Edits to a minibinder against a DUF4397 domain-containing protein

Target, a DUF4397 domain-containing protein from unclassified Gemmatimonadota: MKRLLVGTLFAAALTACGQGRAIFNVDAYSFMSGAGRDTIHYTIPPGGGTASTVQQINLPPGFGKSIVDSVRITKGYAYLFNTGGTGSIGFALFFAADSASTYTTPAALNIAATAVNGVQGPDSVAITGDLSSTVNSLFTQQTLWIRIAATGTNGGVTPVTGKGVLKALVIRVVVEDRIF

Starting binder: QSSVYVYAEVVVEDDDDDGRVRLRVTMYLWKNGNLLIIEVEVEGDDEEDAEELLEKVVGSFAAFFLSQQ

Predicted complex (target, then binder):
């Protein structure tokens, strides 16, 4: 019967392929800290503004045959150290297949704005979240691009200045690998 | 140029109540004074399947890391 064959094929494909599952817990803090990439400086002029940095990330080619089930930042935070000005400072992460597209895609993660006044800090800001809906399809490619945008408000005349220092970053990636 | 070291520490986790085997390895990838730490957990129907998957994952990641200078 044709319908039974289709149902049997579906069940056999799930079990007969010998599908494995892999979970990657990537502790990026040691890599970021050792490379001097743990610190982002900001200067937000009167009237507010946004500043971005864009980076390319290469991925292992073996991911191209996998199904990416989830990408999550499971542990992450930074300290903000404001050195001047009054306003707020927030951050957002954007992921795309190319540099230009990082400016047109929705944010994968928004980091809540921190109110700042003069010399202030450290303020702890959480960097956790589920990135799956925005990045899963990108992880099957050989490269991806990330844009880190700092957005601030400043209703005064003194620039809002300071830095963010990463203190932890663990990214959990769950993939299914098909053994043929 | 650079020095690349790959060290994998495998921990076998006991299966709880579903009969599956989980293996965990921590990869320490060192290049140009930068350390990347990756914990990989694989799950298979038995130890042989889990070990095969783990070998593929670790080997692919190590080869990628060594080739991306």
């Amino acid at each position: 019967m044709k319908r039974l064959l289709v149902g049997t094929l579906f069940a056999a494909a799930l079990t007969a392929c010998g599908q494995g599952r892999a979970i990657f817990n990537v502790d990026a803090y040691s890599f970021m800290s050792g490379a001097g990439r743990d610190t982002i400086h900001y200067t937000i002029p009167p009237g507010g503004g946004t500043a971005s940095t864009v980076q390319q990330i290469n991925l292992p080619p073996g991911f191209g045959k996998s199904i990416v089930d989830s990408v999550r930042i499971t542990k992450g935070y930074a300290y903000l150290f404001n050195t001047g000005g009054t306003g707020s400072i927030g951050f957002a992460l954007f992921f795309a297949a190319d540099s230009a597209s990082t400016y047109t895609t929705p944010a994968a993660l928004n980091i809540a704005a921190t109110a700042v006044n003069g010399v202030q800090g450290p303020d702890s800001v959480a960097i956790t979240g589920d990135l799956s809906s925005t990045v899963n399809s990108l992880f099957t490619q050989q490269t991806l691009w990330i844009r880190i945008a700092a957005t601030g408000t400043n209703g005064g005349v003194t620039p809002v200045t300071g830095k963010g220092v990463l203190k932890a970053l663990v990214i959990r990636v769950v993939v299914e690998d098909r053994i043929f | 140029q650079s020095s690349v070291y790959v060290y994998a520490e495998v921990v076998v986790e006991d299966d709880d109540d579903d009969g599956r085997v989980r293996l965990r390895v921590t990869m320490y990838l060192w290049k140009n004074g930068n350390l990347l730490i990756i914990e990989v957990e694989v799950e298979g129907d038995d130890e042989e399947d889990a070990e095969e998957l783990l070998e593929k994952v670790v080997g692919s990641f190590a080869a990628f890391f060594l080739s991306q200078q």

All structures and outcomes here are computed predictions, untested by experiment.

Candidate 1. With I38L, E39N and Q68K, the binder is predicted to underperform the starting design, which remains the current lead. Before the edits, binder strand residues Ile38 and Glu39 respectively pack against target Val26 and hydrogen-bond to target Asn25, while loop residue Gln68 bonds to target Asn58. The variant cannot be placed reliably, so the cause is unclear.

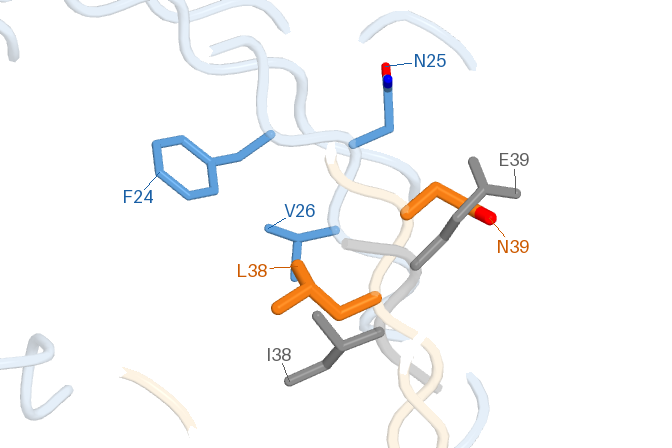
E39N and I38L near target Phe24, Asn25 and Val26, with old side chains gray, new ones orange and target residues blue. Throughout, dashed lines are the polar contacts of just the one model drawn; the text goes by what most predictions agree on, which may be fewer bonds.

Candidate 2. Introducing L35M, I38N and E41L produces looser predicted binding than the current lead. The original strand residues meet target Phe31, Val26 and Ile23, respectively. No dependable complex emerges, though polar asparagine plausibly suits the target's valine less than isoleucine does.

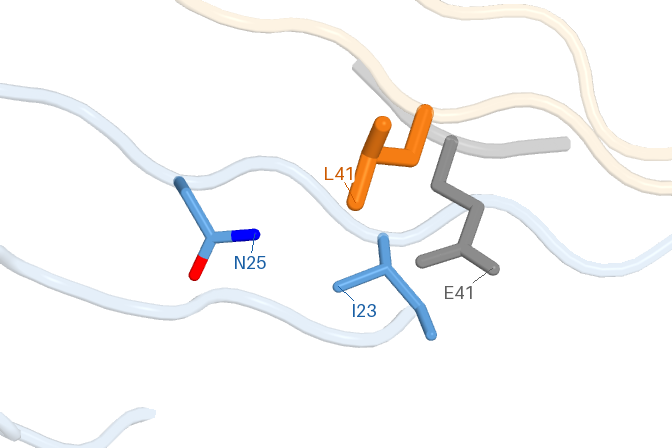
E41L beside target Ile23 and Asn25, overlaid on the earlier pose.

Candidate 3. The E39K, K56L variant's modelled grip is about the same as before, and neither edit is kept. Binder Lys39 retains the backbone hydrogen bond to target Asn25 but loses the side-chain bond. In a shifted pose, the binder's previously unengaged helix position 56 touches target Phe180, and its Glu43 forms a salt bridge with target Arg21. Gains and losses may cancel.

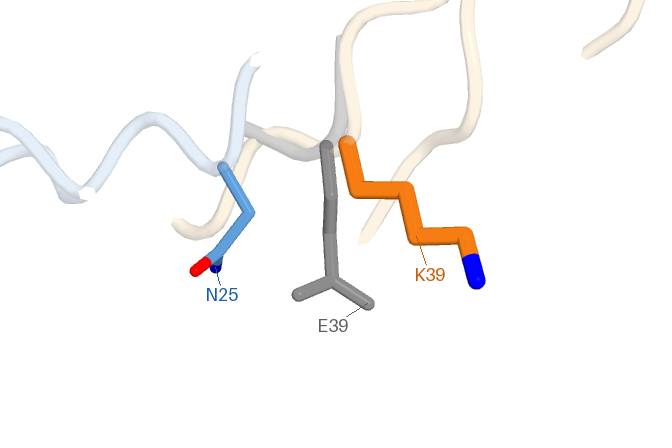
E39K beside target Asn25, with the old binder overlaid on the new pose.

Candidate 4. With E41T and F64W, the binder is predicted to outperform the current lead and replaces it. Strand residue Thr41 keeps its backbone bond to target Ile23 but gives up packing there. On the binder helix, Trp64 covers target Asn58 to Pro61 as phenylalanine did and adds a hydrogen bond to the Asn58 backbone, something its indole NH allows. As the pose shifts, binder Phe65 reaches target Phe31 and binder Gln68 releases Asn58. Neither edit can be credited alone.

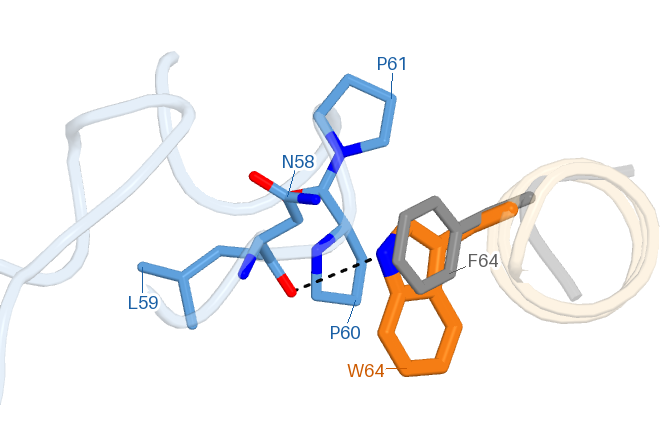
F64W against target Asn58 to Pro61, with the old binder overlaid on the new pose.

Candidate 5. Combining L36T, I38Q and E55D produces much looser predicted binding. The current lead rests strand residues Leu36 and Ile38 on target Phe31 and Val26, and helix residue Glu55 on target Phe10. The variant's placement is uncertain, but making the strand more polar probably spoils its hydrophobic fit.

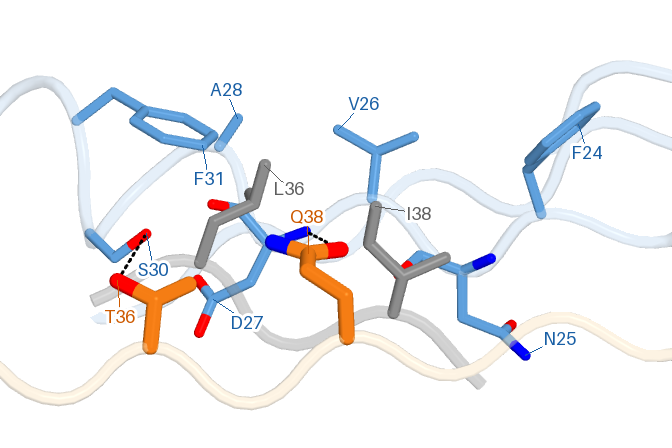
I38Q and L36T near target Phe24, Val26 and Phe31.

Candidate 6. The N34R, G44M variant's computed grip is tighter than before, and both edits carry forward. At one end of the binder strand, Arg34 still lies against target Phe31 but loses asparagine's bond to the target's Ala35 backbone. At the other, Met44 reaches target Gln19 and Gly20, where glycine had no lasting contact. The pose shifts and binder Leu53 leaves Gly20. The added packing may outweigh these losses.

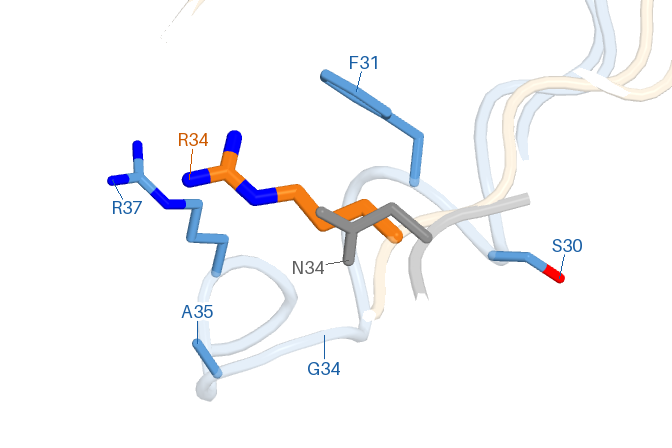
N34R near target Phe31, Gly34 and Ala35.

Candidate 7. With L36K, E39S and D49V, the binder is predicted to fall far short of the current lead. Binder Leu36 had nestled among target Val26, Ala28 and Phe31, and Glu39 had bonded to target Asn25, while helix residue Asp49 had no stable partner. No reliable arrangement results; a charge in that hydrophobic patch is the likeliest cause.

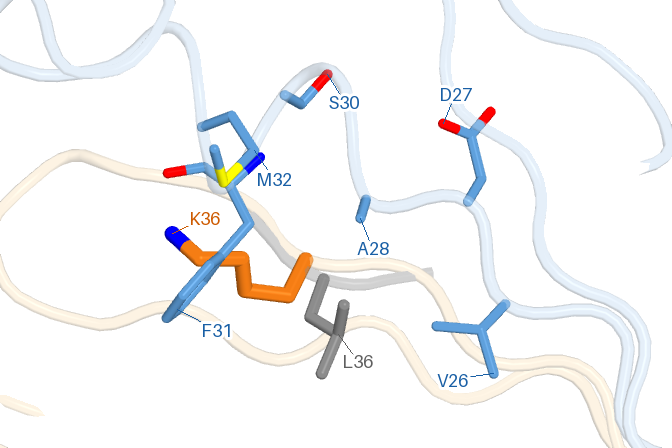
L36K near target Val26, Ala28 and Phe31, overlaid on the earlier pose.

Candidate 8. Pairing I38Q with D45T produces much looser modelled binding. In the current lead, loop residue Asp45 only grazes target Gly18, whereas Ile38 packs against target Val26. The new contacts are uncertain, but suspicion again falls on polar glutamine.

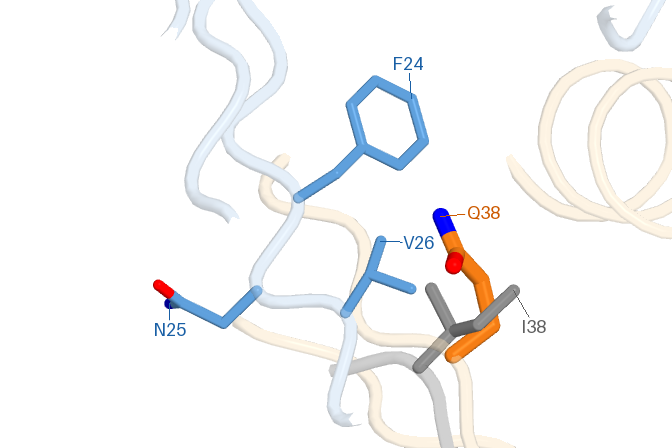
I38Q near target Phe24 and Val26, overlaid on the earlier pose.

Candidate 9. The R20L, V42W, W64K variant's predicted grip is far looser than before. Binder loop residue Arg20 had bonded to the target's Gln19 backbone, and binder Val42 had brushed target Arg21 and Ala22. Losing the Trp64 ring from target Asn58 to Pro61 is probably costly, but without a trustworthy pose the other edits remain suspects too.

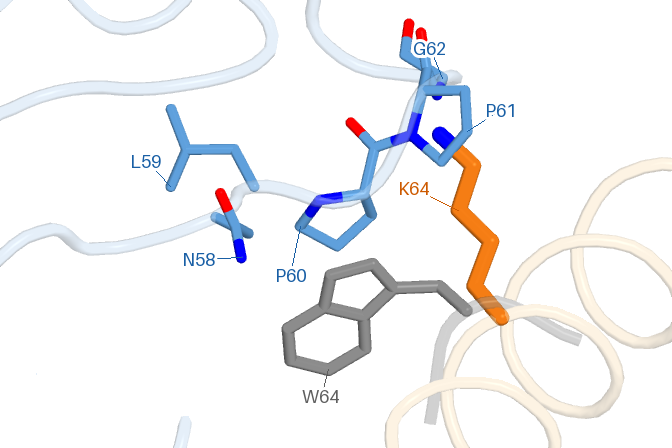
W64K beside target Asn58 to Gly62, overlaid on the earlier pose.

Candidate 10. With L35N, E43Q and L53K, the binder is expected to underperform the current lead by a wide margin. Its strand residues Leu35 and Glu43 had made backbone bonds to target Phe31 and Arg21, packing against Ser30 and Arg21, while its helix rested Leu53 on target Ile179. The variant finds no convincing position, perhaps because both leucines become polar.

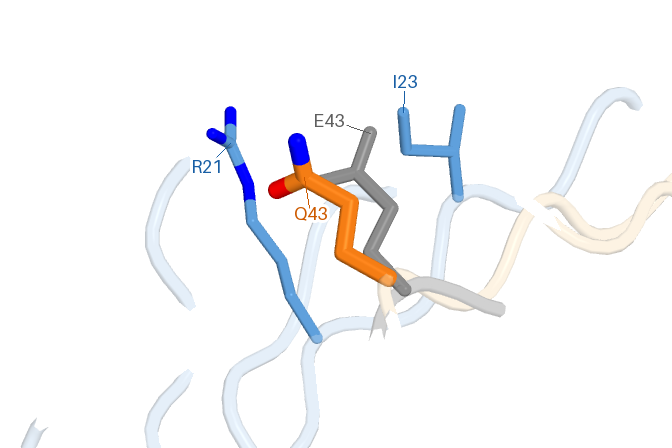
E43Q near target Arg21 and Ile23, overlaid on the earlier pose.

Candidate 11. Introducing V40I, F61L and Q69N produces tighter predicted binding, and this variant becomes the current lead. Strand residue Ile40 meets target Phe24 as valine did, with an extra carbon. Helix residue Leu61 keeps target Phe24 and Pro60 and trades Phe63 for Phe180. Binder position 69 stays unengaged, so a better hydrophobic fit around Phe24 is a reasonable inference.

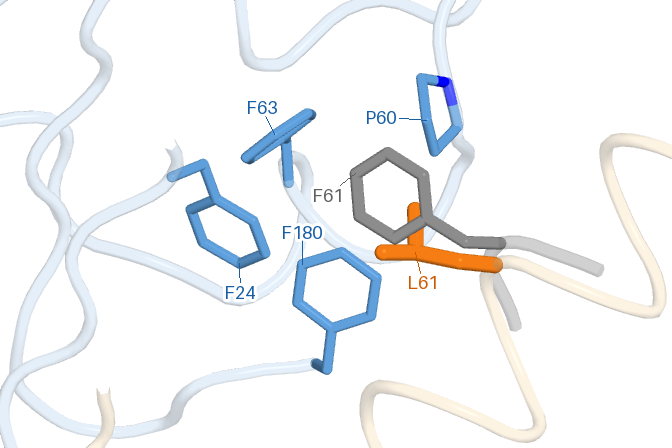
F61L among target Phe24, Pro60, Phe63 and Phe180.

Candidate 12. The R34E, I40M variant's computed grip is far looser than before. Binder Glu34 keeps target Phe31 and Ala35 but loses Gly34. Binder Met40 still touches target Phe24, but binder Leu61 no longer does. Side-chain contacts with target Asn25 and Arg21 also lapse, while others form with Phe180 and Asn58. Either charge reversal or disturbed packing could be responsible.

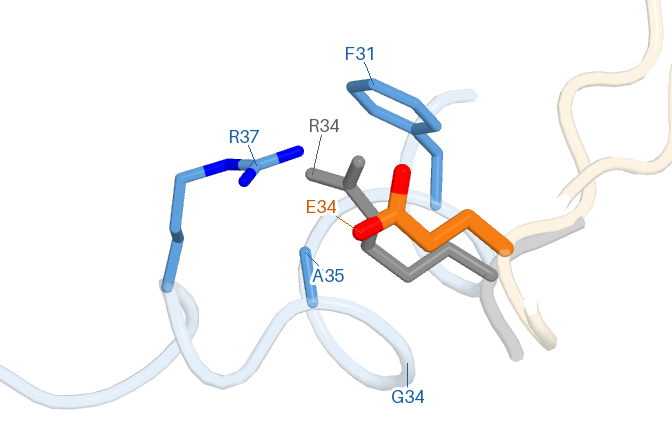
R34E near target Phe31, Gly34 and Ala35, with the old binder overlaid on the new pose.

Candidate 13. With K56R and S60I, the binder is predicted to perform like the current lead, which stays. On the binder helix, position 56 exchanges a bond to the target's Phe180 backbone for a salt bridge with target Asp177, and position 60 moves from Phe180 to target Pro61. The trades appear roughly even.

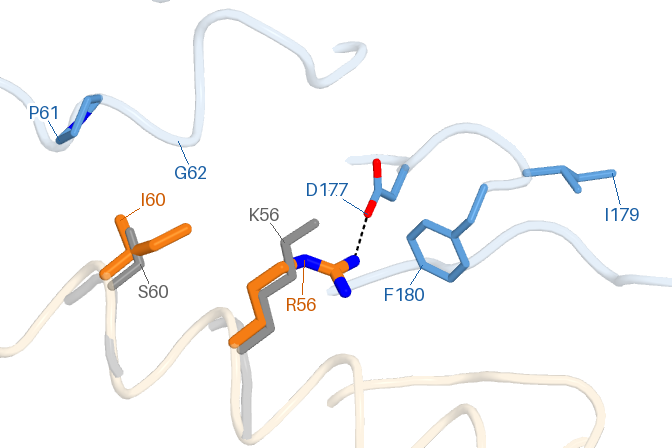
K56R and S60I near target Pro61, Asp177 and Phe180.

Candidate 14. Combining L35V, E39D and E52R produces roughly equivalent modelled binding, and none is kept. Binder Val35 loses packing against target Ser30, and binder Asp39 loses the side-chain bond to target Asn25. Their backbone bonds to Phe31 and Asn25 survive, which may explain the tolerance. Binder helix position 52 has no steady contact in either form.

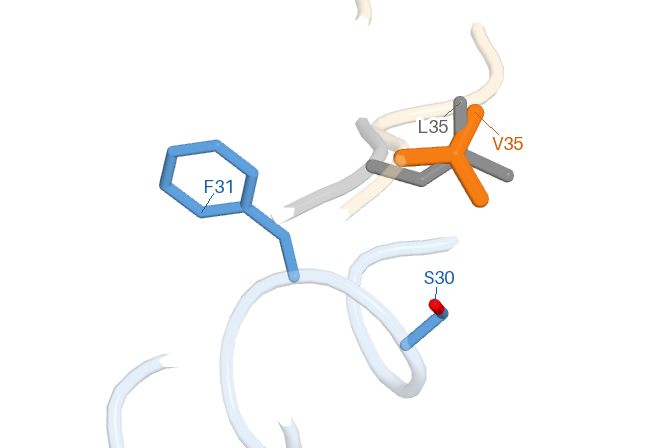
L35V beside target Ser30 and Phe31.

Candidate 15. The K56R, V57I variant's predicted grip is about as tight as before, leaving the current lead in place. Binder Arg56 bonds to the backbone of target Ile179 as well as Phe180, and binder Ile57 adds Ile179 to valine's contacts with target Phe24 and Phe180. Binder Leu36 loses target Val26, possibly offsetting these gains.

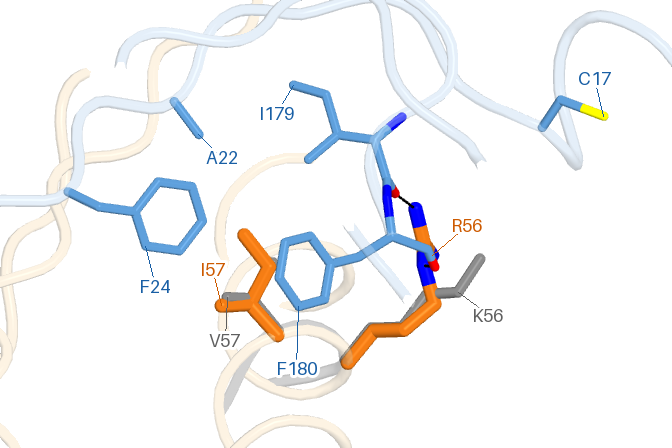
V57I and K56R near target Phe24, Ile179 and Phe180.

The best design is candidate 11, which carries N34R, V40I, E41T, G44M, F61L, F64W and Q69N and is predicted to far outperform the start: QSSVYVYAEVVVEDDDDDGRVRLRVTMYLWKNGRLLIIEITVEMDDEEDAEELLEKVVGSLAAWFLSQN

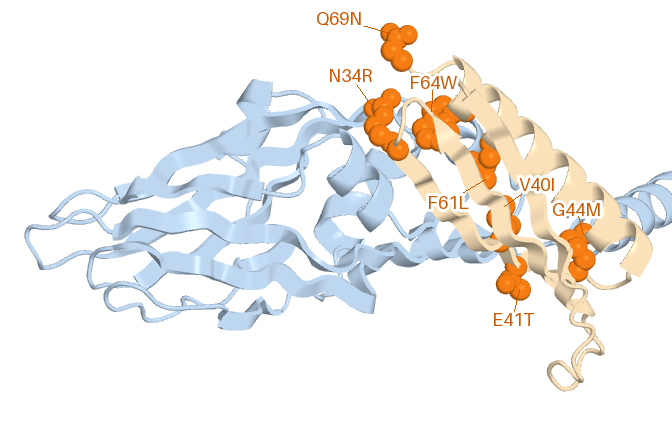
The final complex, with the target pale blue, the binder pale orange and side chains changed from the start as orange spheres.

The predictions favor a binder strand whose positions 35, 37, 39, 41 and 43 make backbone hydrogen bonds to target Phe31, Asp27, Asn25, Ile23 and Arg21. Side chains there have some latitude, with valine tolerated at 35 and lysine or aspartate at 39. Between them, hydrophobic Leu36, Ile38 and Ile40 cover target Phe31, Val26 and Phe24, while Arg34 and Met44 pack at the strand's ends. On the binder helix, aliphatic residues at 57 and 61 suit target Phe24 and Phe180, and tryptophan at 64 suits the target's Leu59 to Pro61 loop.

The predictions disfavor polar or charged residues at binder positions 36 and 38, lysine at 53 or 64, and Glu34 paired with Met40. Even leucine at 38 appears only in a design predicted to be weaker. Because every candidate combines edits, each single-position preference remains an inference.